Interviewer: What surface of the target does this antibody Fv cover?

Designer: An acidic, partly helical patch and the neighbouring strands of a lipoyl-binding domain-containing protein. All structures and outcomes here are computed, not measured, and real binding may differ.

Interviewer: The target sequence is: MTVKYHVNGLWIEKKDDQIIIGLSEKGQDDAGDIMFANLMIDSDYLEAGDTLIGVEGAKAVTDFTTPFAGNVLAIHEAIEEDFDLLNSTDRADNWIVKLRPKDTSLFSQLLDKPFPSEDSVG

The starting Fv is: VH: EVQLVQSGAEVKKPGASVKVSCKASGYTFTNSFIHWVRQAPGQGLEWIGGILPGTGKTVYRRKFQGRVTMTADTSTSTVYMELSSLRSEDTAVYYCARFDRLTGSLVWGQGTLVTVSS VL: DVQVTQSPSSLSASVGDRVTITCRSSQSLTGILGKSRFSWYLHKPGKAPQLLIYEVSNRASGVPDRFSGSGSGTDFTLTISSLQPEDFATYYCMQSFGAEKTFGQGTKVEIK

Predicted starting complex, target first:
């Protein structure tokens, strides 16, 4: 199990030819307590930079975009009926999408920790 | 195509329990809520609650809290709603329904008549 | 708790009449993200409810264009521009927020 973190507030797990993308501790901290969410995945395929989800939290309204392009294999549809899934620390609760990625070369450049340090950002 | 197929009609006495099943197909069963809605004779539609089959998480309308139990069997893609301590006013058609996030609306099963009579 | 008040509770009308049904929610549930999960259903005895309008104003597949929806915030309207014999039924609005579903009380449309 290999989990890495994008600076925009997502965790990414690589498993075989698939990746799972979910809301990291940084993403949760940036938004604050999440009260509303809207999934923005309307296609079987995503380009890098496409919006996955918008959330309304106590601190901010935040859009989270995918760093990876790929075919959409699964969407966590329950999020739109249970916003509290995104407040959970369990990755089984706070995952958003599963992709078969076009290119995984970015994965090695991701962070090993959910919050960036000055060394990781540089 | 999404399909929700419910179990058949039930006749129960006051004080008994009833368990209605709803078999789902045509979508990923574990990733979205299944809801239960009823309509008593001469009455409107009334939401009872819902279950997320993947986690077993339930949300019940306060009126039914303590009398309703919803469960899911992921191996058969089936949800169950059990209503206990039945009264005559629980006589109704019970529907299961799946929320469609793309429309923000419900996709309905065929309904199950539950009759509570002495 | 969110409440949705539907009016009228019943009405009598003739074929060809314009019919207007309203629902008022006790609070707006769209948030800053802007989606309003408000839908309208037609219900006849012995059948499952039939979706007419979703997300306030979009007609479901196969629904005739005499049905229209409008509204925003807390106030929502279903209009039938020219009532047909098959339109005599009970109509419900529903507002969705999270897992909770809230129905209006229903409007029974009867032949005059």
């Amino acid at each position: 199990m290999t989990v890495k973190y994008h600076v925009n507030g997502l965790w990414i797990e690589k498993k075989d030819d698939q990746i799972i993308i979910g809301l990291s501790e940084k993403g949760q901290d940036d938004a604050g307590d999440i009260m509303f969410a809207n999934l923005m995945i309307d296609s079987d395929y995503l380009e890098a930079g496409d919006t996955l989800i918008g959330v309304e939290g106590a601190k901010a309204v935040t859009d989270f975009t995918t760093p990876f392009a790929g075919n959409v294999l699964a969407i966590h549809e329950a999020i739109e009926e249970d916003f509290d899934l995104l407040n959970s620390t369990d990755r089984a609760d706070n995952w958003i999408v599963k992709l078969r990625p076009k290119d995984t070369s970015l994965f090695s450049q991701l962070l090993d920790k959910p919050f960036p340090s000055e060394d990781s950002v540089g | 195509e999404v399909q929700l197929v419910q179990s058949g009609a039930e006749v129960k006495k006051p004080g008994a329990s009833v368990k209605v099943s709803c078999k789902a197909s045509g979508y990923t069963f574990t990733n979205s809520f299944i809801h239960w809605v009823r309509q008593a004779p001469g009455q409107g539609l009334e939401w009872i609650g819902g279950i997320l089959p993947g986690t077993g998480k339930t949300v019940y309308r306060r009126k039914f809290q303590g009398r309703v139990t919803m469960t899911a069997d992921t191996s058969t893609s089936t949800v169950y709603m059990e209503l206990s301590s039945l009264r005559s006013e629980d006589t109704a058609v019970y529907y299961c329904a799946r929320f469609d996030r793309l429309t923000g609306s419900l996709v309905w099963g065929q309904g199950t008549l539950v009759t509570v009579s002495s | 708790d969110v409440q949705v008040t539907q009016s009228p509770s019943s009405l009598s009308a003739s074929v060809g009449d314009r019919v207007t049904i309203t629902c008022r929610s006790s609070q707006s549930l769209t948030g800053i993200l802007g989606k309003s999960r408000f839908s309208w259903y037609l219900h006849k005895p012995g059948k499952a409810p039939q979706l007419l309008i979703y997300e306030v104003s979009n007609r479901a597949s196969g629904v005739p264009d005499r049905f229209s929806g409008s509204g925003s915030g807390t106030d929502f309207t279903l209009t039938i521009s020219s009532l047909q014999p098959e339109d005599f039924a009970t109509y419900y609005c529903m507002q969705s927020f999270g897992a909770e579903k809230t129905f209006g009380q229903g409007t029974k449309v009867e032949i005059k």

How do they meet?

Designer: Numbering runs sequentially along each chain, with H: and L: marking the binder's heavy and light chains and no prefix for the target. The heavy loops cover Glu77, Ala78, Glu80, Glu81 and Asp82. The light loops share Glu80 and Glu81 and extend to Phe36, Glu56, Val61 and Phe83.

Interviewer: Is binding impaired by H:Phe33 to His?

Designer: Yes, severely, in the prediction. This CDR-H1 phenylalanine rests against Ala78, Glu81 and Asp82. Histidine's smaller, more polar ring may pack less well, but the mutant has no reliable pose to confirm that.

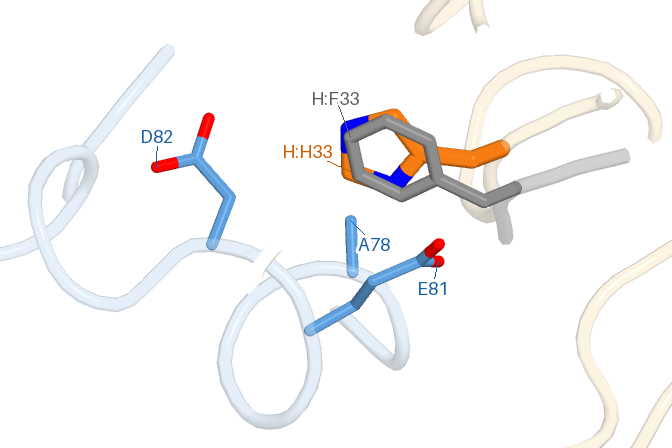
H:Phe33 to His beside Ala78, Glu81 and Asp82, with the old side chain gray, the new one orange and target residues blue. In every panel, a dashed line is a polar contact in that particular model; only those that persist from model to model count as bonds in the text.

Interviewer: Does H:Leu52 to Gly push affinity up or down?

Designer: Predicted affinity goes far down. The leucine, in CDR-H2, touches Ala78. The mutant cannot be placed with confidence, so I can only infer that losing the side chain removes packing and perhaps loosens the loop.

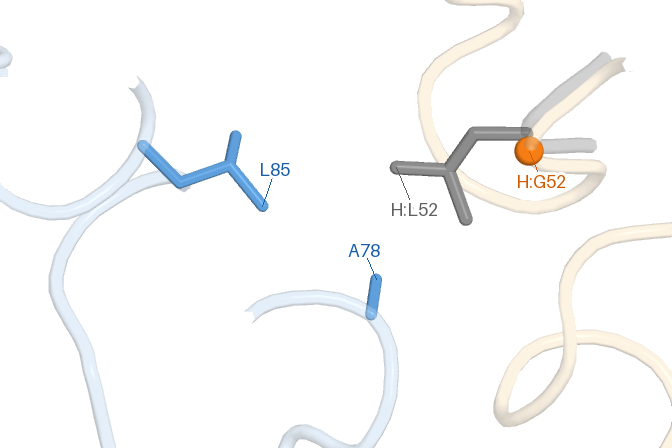
H:Leu52 to Gly, laid onto the earlier design's pose, near Ala78 and Leu85.

Interviewer: Summarise what H:Leu52 to Phe means for binding.

Designer: Greatly reduced binding is expected. Again no dependable pose emerges. The ring may be too bulky for leucine's place against Ala78, which, taken with glycine, suggests a narrow tolerance for size.

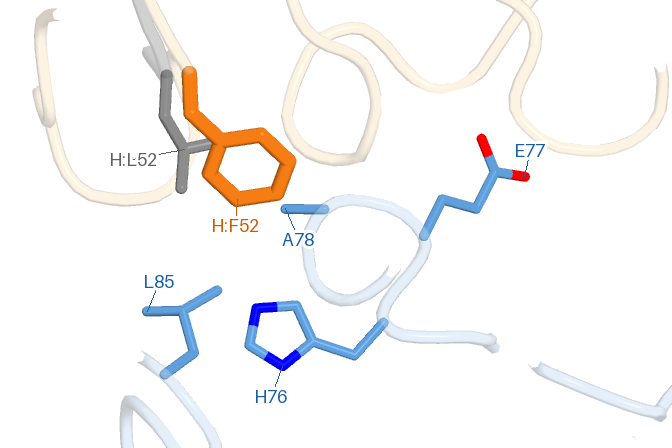
H:Leu52 to Phe, laid onto the earlier design's pose, near His76, Glu77, Ala78 and Leu85.

Interviewer: Does H:Phe33 to Leu do anything to binding at all?

Designer: Yes, it weakens predicted binding, though less than histidine does. Leucine is hydrophobic but lacks the flat ring that lies on Ala78, Glu81 and Asp82. Its own placement is uncertain, so the importance of shape is an inference.

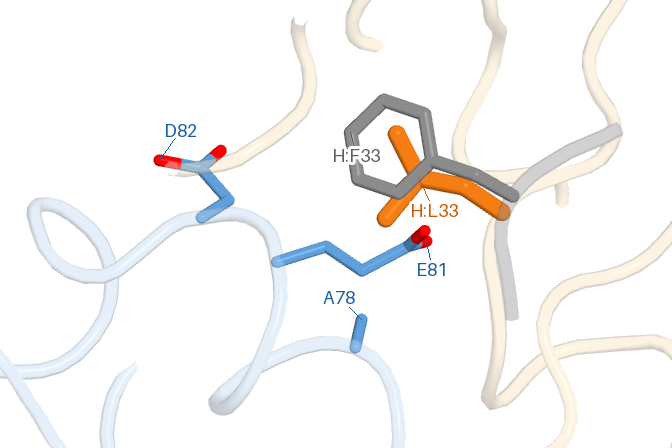
H:Phe33 to Leu beside Ala78, Glu81 and Asp82.

Interviewer: Is binding impaired by H:Phe33 to Ile?

Designer: Yes, it is modelled as impaired. The pose is again unresolved, and a differently branched aliphatic side chain seems no substitute for the ring either. The starting Fv remains the best design so far.

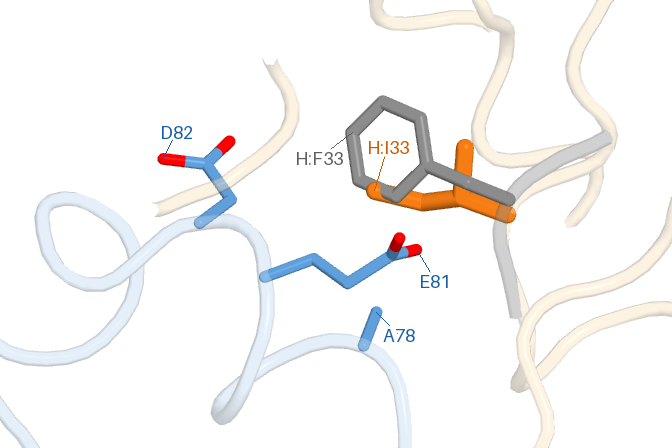
H:Phe33 to Ile beside Ala78, Glu81 and Asp82.

Interviewer: In your opinion, does H:Lys57 to Arg move affinity up or down?

Designer: Neither direction, the prediction suggests. This CDR-H2 lysine lies against Asp82 and forms a salt bridge with it. Arginine keeps the bridge and leans on Leu85 instead, so either positive side chain appears to serve. Lysine stays.

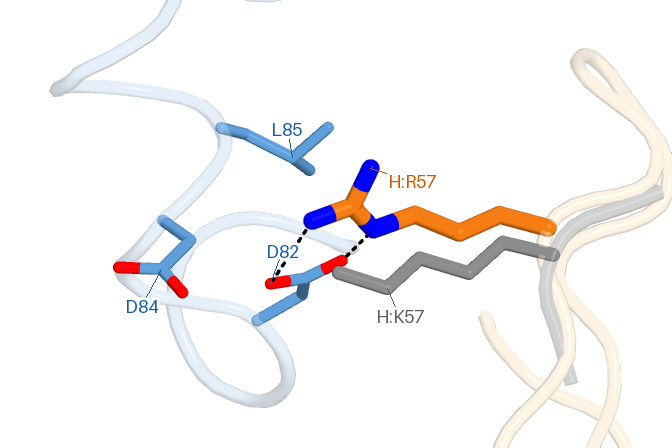
H:Lys57 to Arg near Asp82, Asp84 and Leu85.

Interviewer: Sum up the consequence of L:Ile32 to Phe.

Designer: Essentially unaltered computed binding. In CDR-L1, isoleucine contacts Glu56 and Val61, and its backbone hydrogen-bonds to Glu56. Phenylalanine touches both without that bond. Isoleucine is retained.

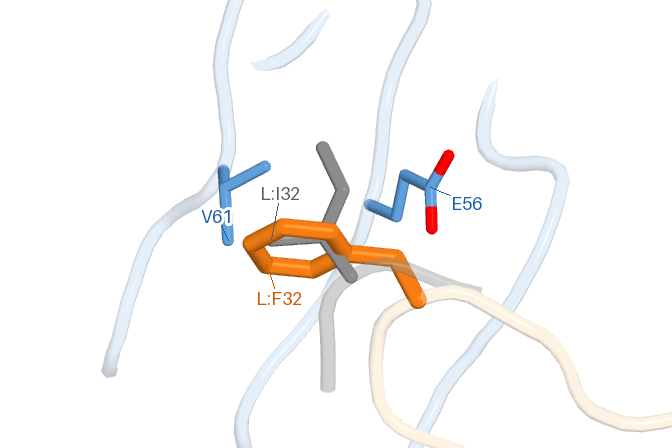
L:Ile32 to Phe beside Glu56 and Val61.

Interviewer: Does H:Phe33 to Tyr do anything to binding?

Designer: Yes, it strengthens predicted binding. The ring still covers Ala78, Glu81 and Asp82, and tyrosine adds a hydrogen bond to Asp82. Nearby, H:Leu52 picks up Leu85. The likely advantage is that tyrosine offers the carboxylate a hydroxyl while keeping the six-membered ring that histidine, leucine and isoleucine lack. This becomes the best design so far.

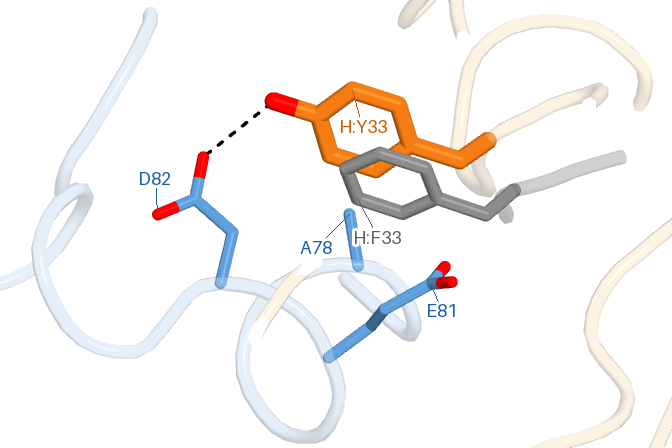
H:Phe33 to Tyr beside Ala78, Glu81 and Asp82.

Interviewer: On that background, is binding impaired by L:Ala99 to Leu?

Designer: Not at all; it is predicted to be greatly enhanced. This CDR-L3 alanine makes only a backbone-to-backbone hydrogen bond with Glu81. Leucine preserves it and also settles against Glu81 and Asp82. Even acidic residues have carbon atoms to bury, which may explain the gain.

Elsewhere, L:Arg37 gains a hydrogen bond to the Glu80 backbone, while L:Lys35 loses a salt bridge to Glu80 and L:Leu33 loses touch with Glu56. The substitution is carried forward.

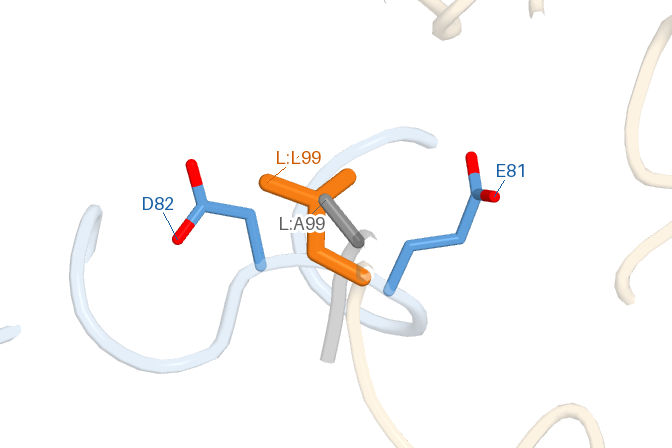
L:Ala99 to Leu beside Glu81 and Asp82.

Interviewer: Which way does H:Arg98 to Asn push affinity?

Designer: Neither way, as modelled. The CDR-H3 arginine forms a salt bridge with Glu77, whereas asparagine has no lasting target contact. L:Lys35 regains its bridge to Glu80, though that need not be why the loss is tolerated. Arginine stays.

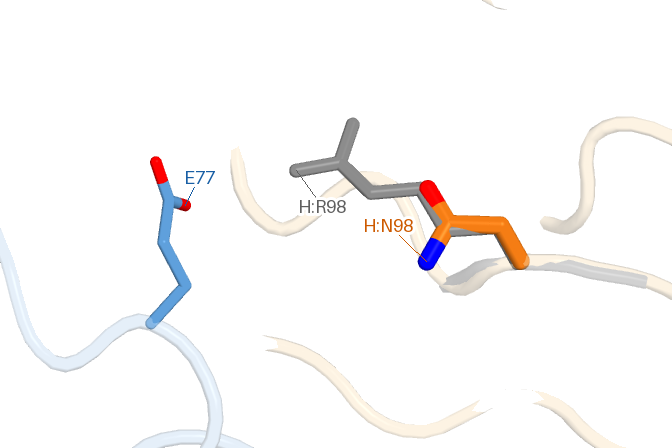
H:Arg98 to Asn near Glu77.

Interviewer: Summarise the effect of H:Arg98 to His.

Designer: Predicted binding is about the same. Histidine also gives up the Glu77 bridge, this time with nothing gained elsewhere. Together, these mutants suggest the bridge contributes little. The best design so far is unchanged.

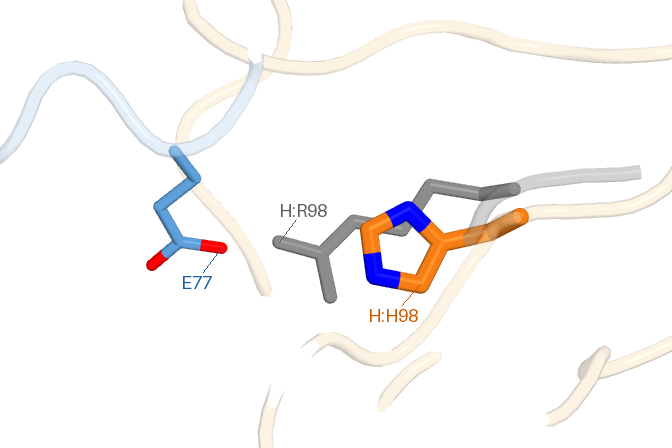
H:Arg98 to His near Glu77.

Interviewer: Does H:Phe99 to Arg affect binding at all?

Designer: Yes, it is expected to strengthen it. This CDR-H3 phenylalanine sits against Glu81. Arginine keeps that contact, extends along Glu80 and forms a salt bridge with it, so a long, positive side chain plausibly suits this acidic helix.

Its neighbours adjust too. H:Arg101 trades packing against Leu39 and Glu80 for a hydrogen bond to the Leu39 backbone and a salt bridge with Glu80, while L:Arg37 loses its own bridge to Glu80. This mutant is now the best design so far.

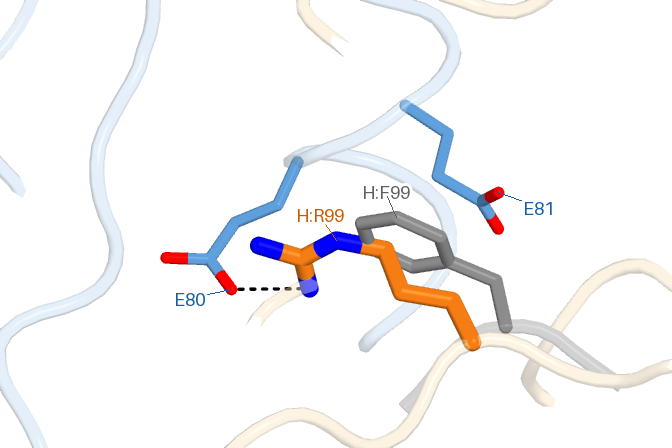
H:Phe99 to Arg beside Glu80 and Glu81.

Interviewer: Is binding impaired by L:Leu99 to Glu?

Designer: Yes, computed binding is badly impaired. The backbone bond to Glu81 survives, but leucine's packing is gone and a negative charge now sits close to Asp82. Repulsion and lost packing probably both count, and added contacts from H:Tyr33 to Glu81 and H:Leu52 to Leu85 do not make up for them. Leucine stays.

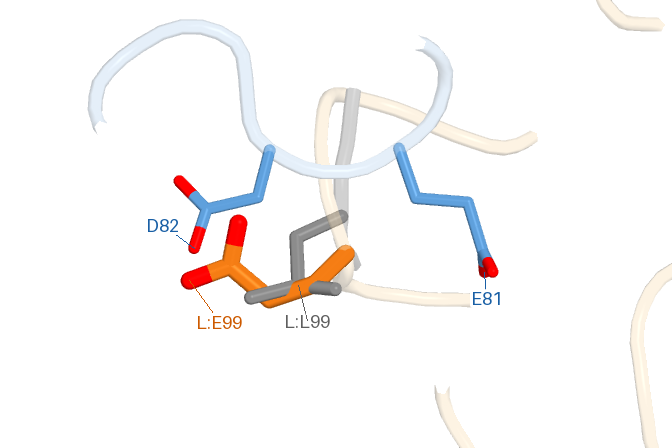
L:Leu99 to Glu beside Glu81 and Asp82.

Interviewer: Would you say L:Leu33 to Phe raises or lowers affinity?

Designer: Neither, going by the prediction. This CDR-L1 leucine touches Phe36, Ala37, Gly54 and Val55 in the starting Fv, but has no persistent contact in the best design so far. Phenylalanine reaches Asn38, Met40 and Gly54. The contacts do not explain why that brings no benefit, and leucine is kept.

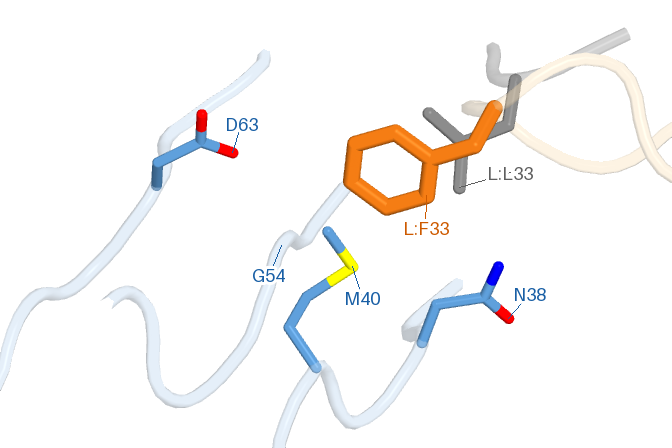
L:Leu33 to Phe near Asn38, Met40, Gly54 and Asp63.

Interviewer: Summarise L:Ile32 to Phe on the current background.

Designer: Modelled binding is again essentially unaltered. Both side chains lie against Glu56 and Val61, and the larger ring finds no new partner. Isoleucine stays.

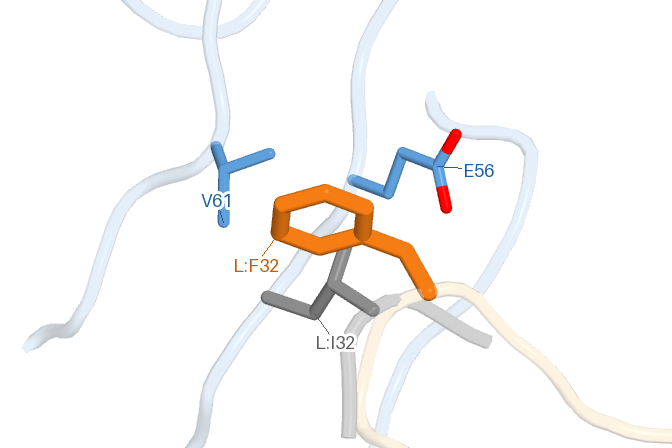
L:Ile32 to Phe with Glu56 and Val61.

Interviewer: Which design comes out best overall?

Designer: The one combining H:Phe33 to Tyr, L:Ala99 to Leu and H:Phe99 to Arg. It is predicted to bind far better than the start, with a confidently modelled interface.

Its sequence is: VH: EVQLVQSGAEVKKPGASVKVSCKASGYTFTNSYIHWVRQAPGQGLEWIGGILPGTGKTVYRRKFQGRVTMTADTSTSTVYMELSSLRSEDTAVYYCARRDRLTGSLVWGQGTLVTVSS VL: DVQVTQSPSSLSASVGDRVTITCRSSQSLTGILGKSRFSWYLHKPGKAPQLLIYEVSNRASGVPDRFSGSGSGTDFTLTISSLQPEDFATYYCMQSFGLEKTFGQGTKVEIK

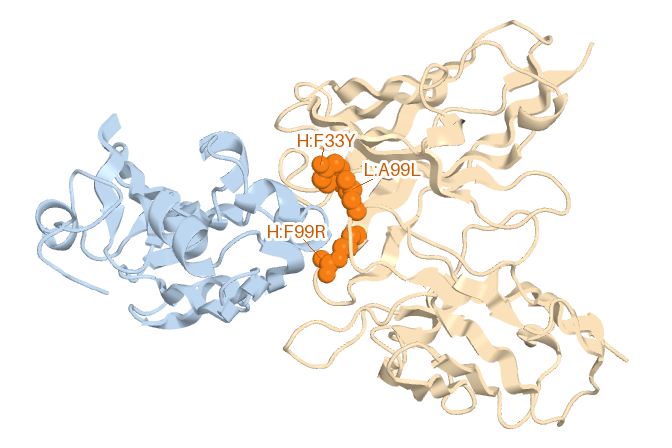
The whole final complex, with the target pale blue, the binder pale orange and the side chains that differ from the start as orange spheres.

Interviewer: What does this target want from a binder?

Designer: The predictions favor close packing and complementary polar groups around Glu80, Glu81 and Asp82. That means an aromatic ring with a hydroxyl at H:Tyr33, a long positive side chain at H:Arg99, and a hydrophobic one larger than alanine at L:Leu99. Against Ala78, they favor the medium-sized H:Leu52.

In the modelled complex, H:His35 and L:Lys101 also hold Glu81, H:Arg101 and L:Arg37 engage Glu80, H:Asn31 bonds to the target backbone, and L:Phe97 covers Phe36 and Phe83, although no mutant tests their importance. H:Lys57, H:Arg98, L:Ile32 and L:Leu33 tolerate the substitutions tried without improving.

The predictions argue against histidine or aliphatic replacements for H:Tyr33, against removing the H:Leu52 side chain or swapping it for a bulky ring, and against a negative charge beside Asp82 in place of L:Leu99.